The target was a GreA/GreB transcription elongation factor C-terminal domain-containing protein from Alphaproteobacteria: MTHIHPDLLEDAQQRFGELHNVREVMTKRESGAISLGRLYAYVQGAQDDAVQDILGRDLKVRRVYRSLLQKSALVHMPQALAASTQDYPERHADGCHIRLQASRAQSDQLYLIVEMSDQRRDMPQSLHLFGPDETMVRVALPAARNGVIQTIIERNSDAARLLGEPKTEIFLR

The starting design was a 65-residue minibinder: MELTEAQKKYLEAKAAADKVLKEFGDKPVDSPTAEQLDKLSDEQIDALSNYYVILTETYEEFLNQ

This is the structural model for those sequences.
């Protein structure tokens, strides 16, 4: 049926449908109820205490969040398969290298270092950690300099604990 | 005229998501609450997440034209 109608009409219908759906999604992104759109804004780095709270206590919402990351992340690093004798295992995937380095100046701080080797146009803005106990942590990432992102995290933070655990799954978005 | 690969991907994702959303009536893709999401299977979650991400990416491509 559609192959009988002019191509111009099909293009117009497709464009209007896409625009309409996008406007609906964007208009409702910050509505009060916790929803799929609100979860995706959190994936993209939005500040949202209610989302953070429900992610801490609702397994299915965590699975929705993980599914959004699987579809949208720039880099995905599954659980490490081999044990490491280092305190903080290094991870490599998809042209990305993640490591932690102790601060000589302050013993309670670590440098989180993310190196992107492929000089992508789209640099990640957040690091998402899923631990084996289904704990999840999001870490905001500063702007990259020459493909290197560096920030400070506390040694006794959940982020540091999860980064030290080889079974932790990592997404960069 | 033929559909682009992006248009085919969008239409397939929308069709899969629409099957899930009819359990909530005629609601937009971002309408299911956390409580409603709790009732979904992993396959249904995957369909909604896939469509939502593609929809958002399509919006960004539209803005860049």
């Amino acid at each position: 049926m559609t192959h009988i109608h002019p191509d111009l009409l099909e293009d117009a219908q497709q464009r209007f449908g896409e625009l309409h759906n996008v406007r609906e999604v964007m208009t409702k992104r910050e509505s009060g109820a916790i929803s799929l759109g609100r979860l995706y804004a959190y994936v993209q780095g939005a500040q949202d205490d209610a989302v953070q709270d429900i992610l801490g206590r609702d397994l299915k919402v965590r699975r929705v969040y993980r599914s959004l990351l699987q579809k949208s992340a720039l880099v995905h690093m599954p659980q490490a398969l081999a044990a490491s004798t280092q305190d903080y295992p290094e991870r490599h995937a998809d042209g990305c290298h993640i490591r932690l380095q102790a601060s000589r100046a302050q013993s309670d701080q670590l440098y989180l270092i993310v190196e992107m080797s492929d000089q992508r146009r789209d640099m990640p803005q957040s690091l998402h950690l899923f631990g084996p106990d289904e704990t999840m942590v999001r870490v905001a990432l500063p702007a990259a300099r020459n493909g290197v992102i560096q920030t400070i995290i506390e040694r006794n933070s959940d982020a540091a604990r999860l980064l030290g655990e080889p079974k932790t799954e990592i997404f960069l978005r | 005229m033929e559909l682009t690969e992006a248009q085919k991907k969008y239409l397939e994702a929308k069709a899969a998501a629409d099957k899930v959303l009819k359990e909530f009536g005629d609601k937009p893709v971002d309408s299911p609450t956390a409580e409603q999401l709790d009732k979904l299977s992993d396959e249904q979650i995957d369909a909604l997440s896939n469509y939502y991400v593609i929809l958002t990416e399509t919006y960004e491509e539209f803005l860049n034209q």

The site was mostly helical, with the target's Leu36, Tyr40, Val64 and Leu68 forming a largely nonpolar surface bordered by its Asp58, Lys60, Arg63 and Lys71. The binder met it mainly through its second and third helices. All structures and binding outcomes here came from a structure prediction model, and none was measured experimentally. Each mutant was built on the running best binder and compared with it.

The first mutant had glutamine in place of Leu11 and asparagine in place of Tyr52, and predicted binding was greatly reduced. The complex could no longer be modelled with confidence. Leu11, in the first helix, had made no consistent contact, whereas Tyr52, in the third, had rested against target Leu36, Gly37 and Tyr40. Losing that ring seemed the likelier cause.

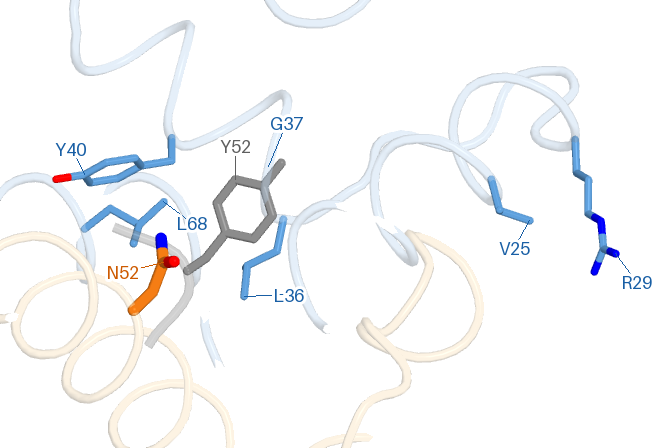
Asparagine in place of Tyr52 near target Leu36, Gly37 and Tyr40, with the old side chain gray, the new one orange and target residues blue. Each close-up shows one of several predicted models, with close polar atoms joined by dashes; the description keeps to bonds found in a majority of the models.

Phenylalanine in place of Pro32, with leucine in place of Thr58, was predicted to be advantageous. Loop position 32 still only grazed target Ile34, Ser35 and Leu36. In the third helix, leucine reached target Ile4 and Ala12, where threonine had lacked a regular partner. Added nonpolar contact may have helped, though neither mutation was tested alone. Both were carried forward.

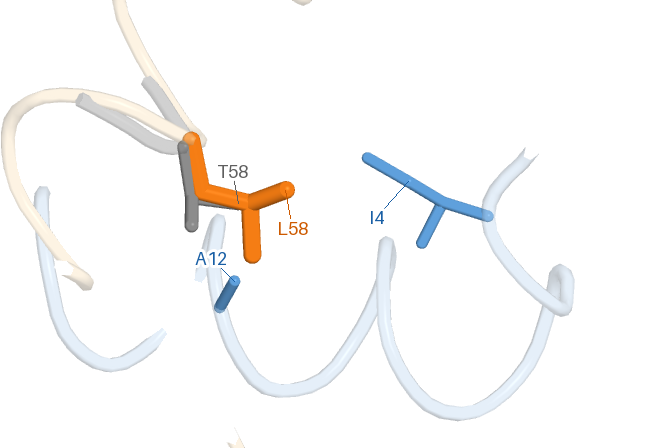
Leucine in place of Thr58 near target Ile4 and Ala12, with the old binder laid onto the new pose.

With phenylalanine in place of Ile45 and isoleucine in place of Leu55, predicted binding was reduced. Position 45 traded target Lys60 for Ser67, position 55 let go of target Ala12, Arg15 and Leu19, and the binder shifted. Both third-helix positions stayed hydrophobic, so shape probably mattered.

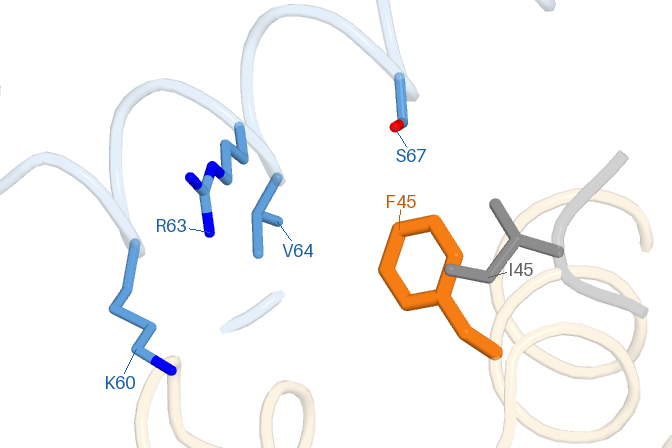
Phenylalanine in place of Ile45, with target Lys60, Arg63, Val64 and Ser67.

Next came arginine in place of both Leu40 and Glu61, which was predicted to be very damaging. The backbone of Leu40, in the loop before the third helix, had hydrogen-bonded to target Lys60; arginine merely brushed target Arg63. Position 61 lost its faint contact with the target's N-terminus. A positive charge near the target's lysine and arginine may have been unwelcome.

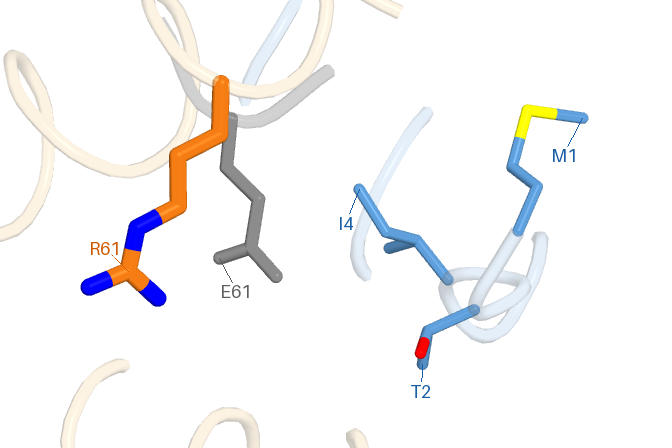
Arginine in place of Glu61, with target Met1, Thr2 and Ile4.

Tryptophan in place of Asp46 and isoleucine in place of Tyr59 sharply reduced predicted binding. Tryptophan lay against target Lys71 but could not replace aspartate's salt bridge to it. Farther along the third helix, isoleucine kept contact with target Phe16 and added Ala12 and Gln13. The lost charge pair was a plausible cause.

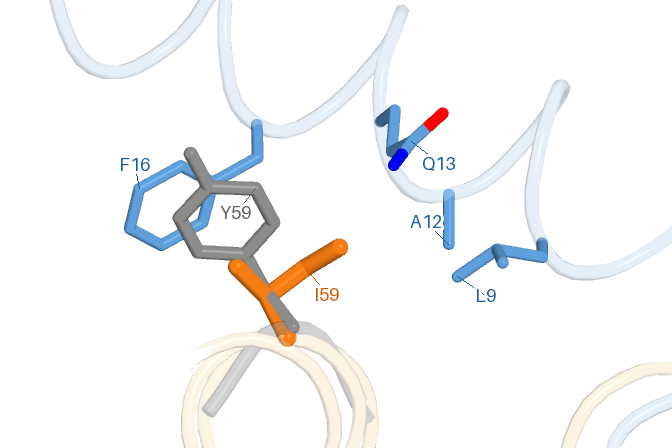
Isoleucine in place of Tyr59, with target Ala12, Gln13 and Phe16.

Another mutant carried tyrosine in place of Asp46 and alanine in place of Glu61, and was predicted to be damaging. The bridge to target Lys71 disappeared again, leaving tyrosine skimming target Ser67, while alanine lost touch with the target's N-terminus. A new salt bridge from binder Asp18 to target Arg15 apparently did not compensate.

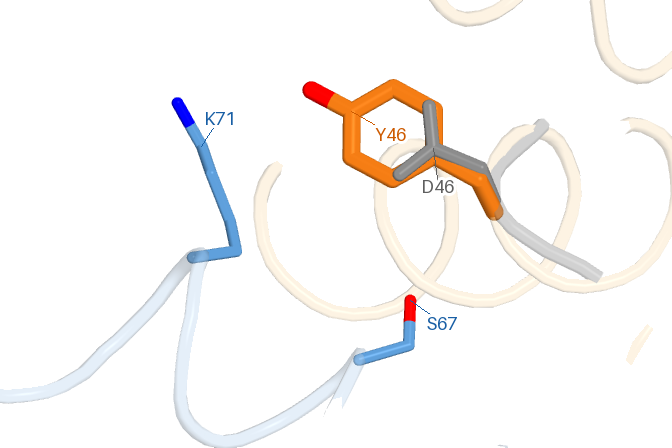
Tyrosine in place of Asp46, with target Ser67 and Lys71.

For phenylalanine in place of Asn50 and alanine in place of Tyr52, predicted binding was greatly reduced. Position 50 stayed against target Lys71. In the running best, Tyr52 had touched target Leu19, Leu36, Gly37 and Tyr40 and hydrogen-bonded to target Arg23. Alanine's methyl group hardly reached that surface, again suggesting that a large ring was needed to fill it.

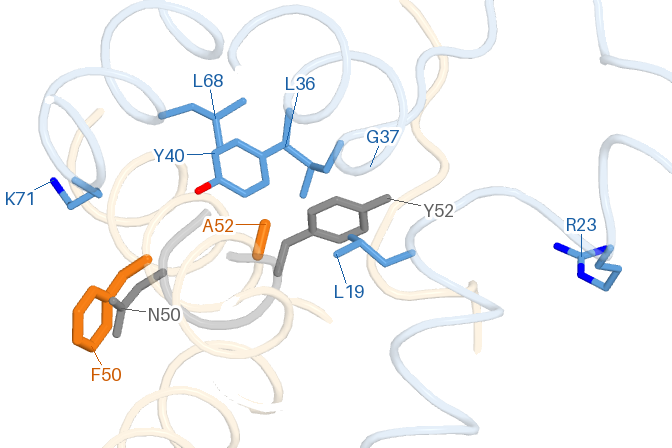
Alanine in place of Tyr52 and phenylalanine in place of Asn50, with target Leu19, Leu36, Tyr40 and Lys71.

Pairing phenylalanine in place of Ile45 with alanine in place of Glu61 was predicted to be severely damaging. The ring again met target Val64 and Ser67 while losing Lys60, and alanine had no lasting partner. Backbone hydrogen bonds from binder Asp38 and Leu40 to target Lys60 also vanished, so the extra bulk may have disturbed the neighbouring loop.

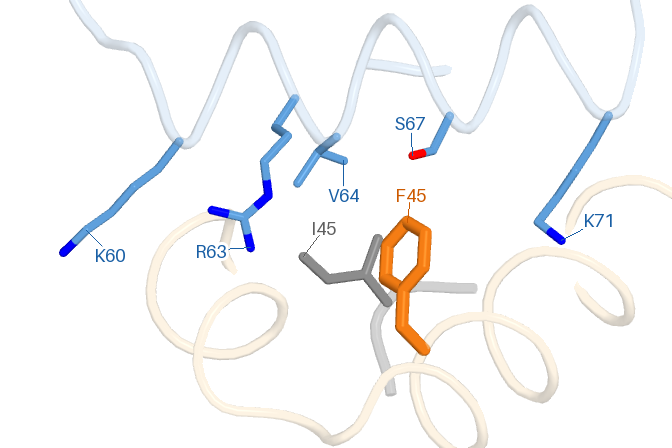
Phenylalanine in place of Ile45, with target Lys60, Val64, Ser67 and Lys71.

Tryptophan in place of both Asp42 and Asn50 greatly reduced predicted binding. At the start of the third helix, Asp42 had formed a salt bridge with target Arg63, which tryptophan could only lean against. Position 50 still touched target Lys71. Aromatic bulk seemed a poor substitute for complementary charge.

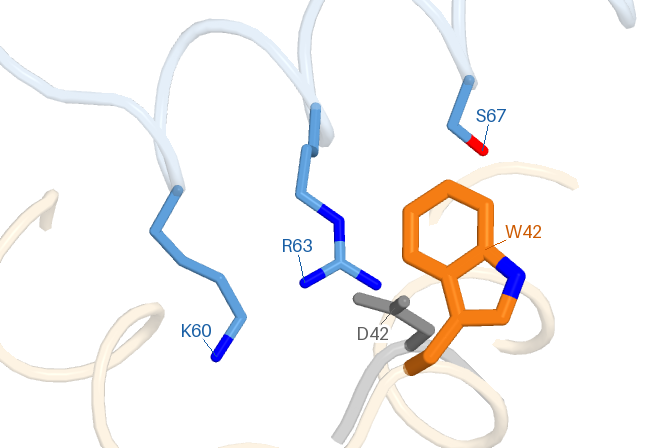
Tryptophan in place of Asp42, with target Lys60, Arg63 and Ser67.

With methionine in place of Val29 and isoleucine in place of Tyr59, predicted binding was essentially unchanged, and neither was kept. In the loop, methionine touched target Leu19 as valine had. Isoleucine again spread from target Phe16 to Ala12 and Gln13. Its acceptance here suggested that tryptophan at 46 had been the main liability in their earlier pairing.

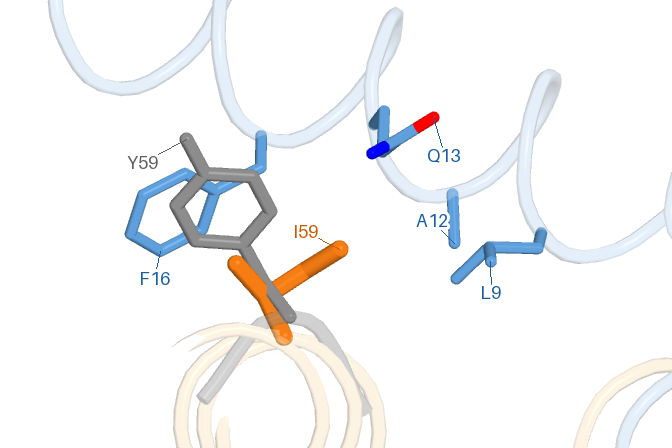
Isoleucine in place of Tyr59, with target Leu9, Ala12, Gln13 and Phe16.

Then came phenylalanine in place of Leu37 and glutamine in place of Asp38, and predicted binding was improved. From the second helix, leucine had touched only target Val64; the ring also reached target Leu36, Leu39 and Val61. Aspartate had sat near the like charge of target Asp58, whereas neutral glutamine hydrogen-bonded to it and lay along target Lys60, formerly a backbone hydrogen-bond partner. Fuller packing, relief of repulsion or both could explain the gain. The pair joined the running best.

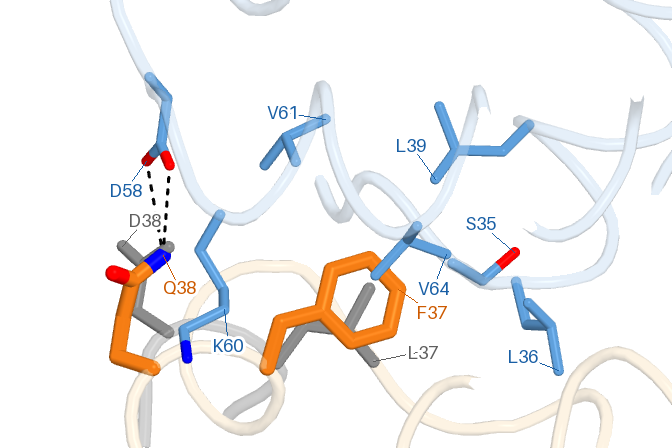
Phenylalanine in place of Leu37 and glutamine in place of Asp38, with target Leu36, Leu39, Asp58, Lys60, Val61 and Val64.

Methionine in place of Leu21, with asparagine in place of Pro28, was predicted to be tolerated. Position 21, in the first helix, stayed off the interface, while loop position 28 exchanged a glancing contact with target Glu18 for contact with target Val22. With no clear gain, the running best stood.

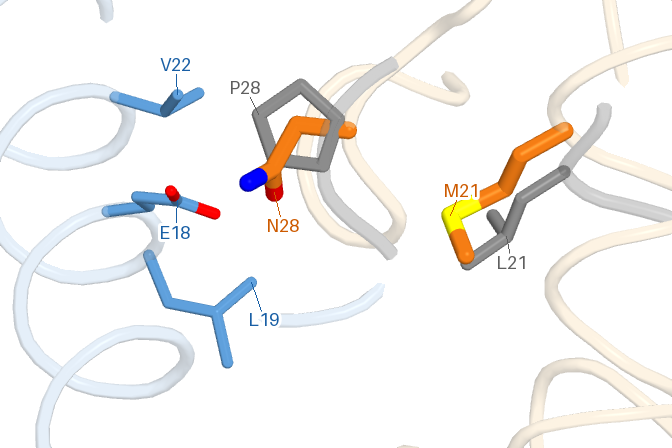
Asparagine in place of Pro28 and methionine in place of Leu21, with target Glu18, Leu19 and Val22.

Methionine in place of Phe37 and tryptophan in place of Ile45 were together predicted to be highly damaging. Methionine lost target Val61. Tryptophan left target Lys60 and Arg63 for Leu36, Ser67 and Leu68, while the binder's Asp42 lost its salt bridge and its Asp46 and Ser49 lost their hydrogen bonds to target Ser67. The larger side chain may have gained contacts at its neighbours' expense.

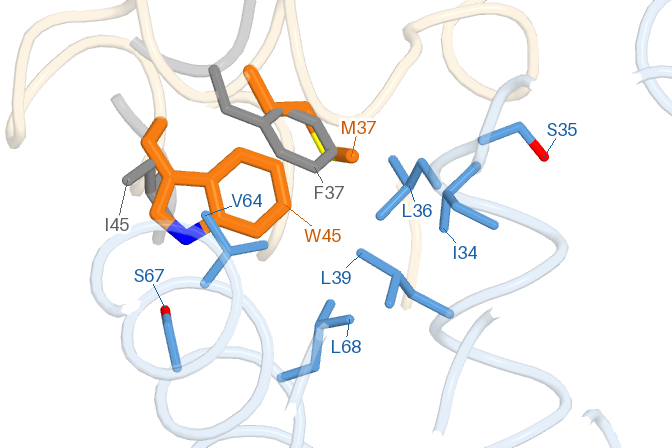
Methionine in place of Phe37 and tryptophan in place of Ile45, with target Leu36, Leu39, Val64, Ser67 and Leu68.

With glutamate in place of Leu40 and lysine in place of Tyr52, predicted binding was drastically reduced. No reliable complex emerged, so new contacts could not be read. Leu40 had bonded through its backbone to target Lys60, and Tyr52 had covered a largely nonpolar patch that probably suited a charged lysine poorly.

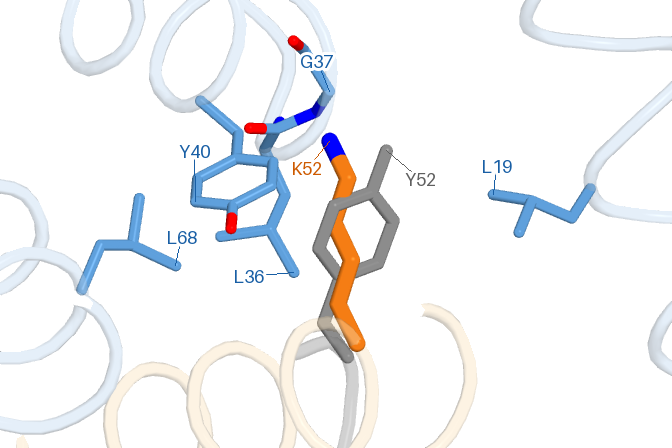
Lysine in place of Tyr52, laid onto the earlier design's pose, with target Leu19, Leu36, Gly37 and Tyr40.

Glutamate in place of Asp30 and tyrosine in place of Phe62 left predicted binding about unchanged. The longer acid in the loop kept target Val22 and added Leu19, and near the binder's C-terminus either ring rested on target Phe16. These conservative mutations were not carried forward.

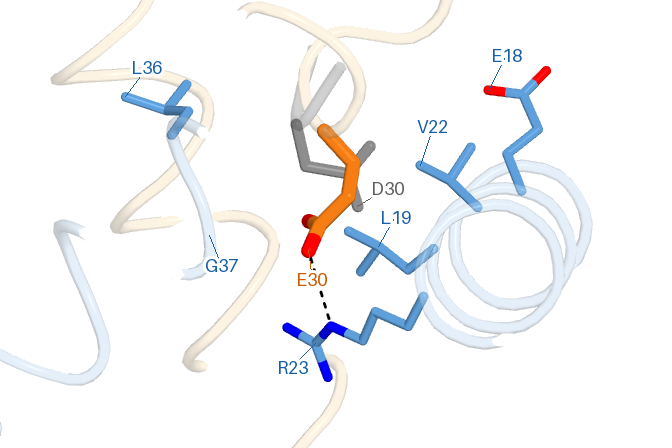
Glutamate in place of Asp30, with target Leu19, Val22 and Arg23.

Leucine in place of Tyr10, with glutamate in place of Leu40, was predicted to be very damaging. The binder could not be placed with confidence. In the first helix, Tyr10 had touched target Leu8 and offered target Asp11 a hydrogen bond that leucine's side chain could not. Position 40 had bonded through its backbone, so contacts did not explain why its side chain should matter; perhaps leucine supported the loop's shape.

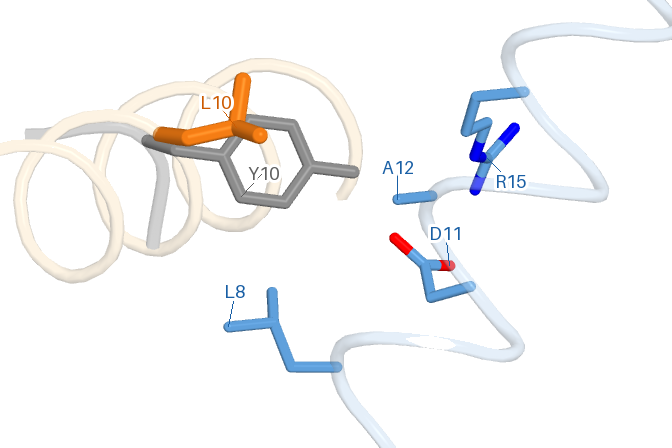
Leucine in place of Tyr10, laid onto the earlier design's pose, with target Leu8 and Asp11.

For serine in place of Asp46 and leucine in place of Val53, predicted binding was reduced. Aspartate had by then been hydrogen-bonding to target Ser67, and serine bonded to target Lys71 instead. Leucine kept target Tyr40 and Lys71 but exchanged Ser72 for Leu68, while binder Thr56 lost target Tyr40. The contacts did not single out either mutation.

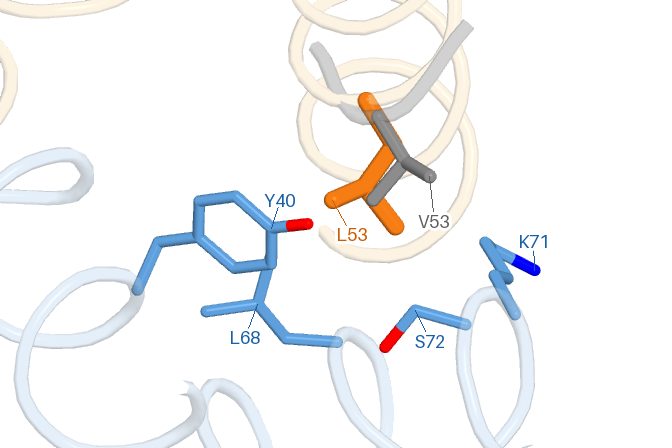
Leucine in place of Val53, with target Tyr40, Leu68, Lys71 and Ser72.

The overall best design carried Phe32, Phe37, Gln38 and Leu58, and its predicted binding was greatly improved over the start, with a confidently modelled interface: MELTEAQKKYLEAKAAADKVLKEFGDKPVDSFTAEQFQKLSDEQIDALSNYYVILTELYEEFLNQ

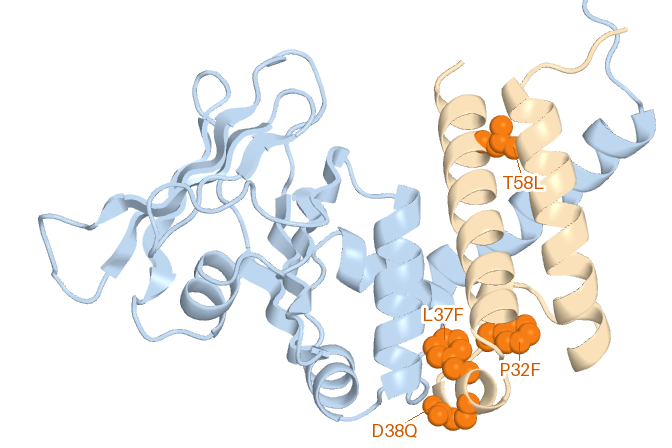
The whole final complex, with the target pale blue, the binder pale orange and side chains that differ from the start as orange spheres.

Because mutations came in pairs, the preferences of single positions remained inferences. The predictions favored a binder with a nonpolar centre: tyrosine at 52 against target Leu36 and Tyr40, phenylalanine at 37 among the target's leucines and valines, and compact isoleucine at 45 and valine at 53. Leucines at 55 and 58 covered target Phe16, with more latitude at 59 and 62, and tyrosine at 10 engaged target Leu8 and Asp11.

Around that centre, the predictions favored aspartates at binder positions 42 and 46, facing target Arg63, Ser67 and Lys71, and a neutral hydrogen-bonding side chain at 38, beside target Asp58. They argued against removing the ring at 52, putting a charge at 40, or introducing bulky aromatics at 42, 45 or 46.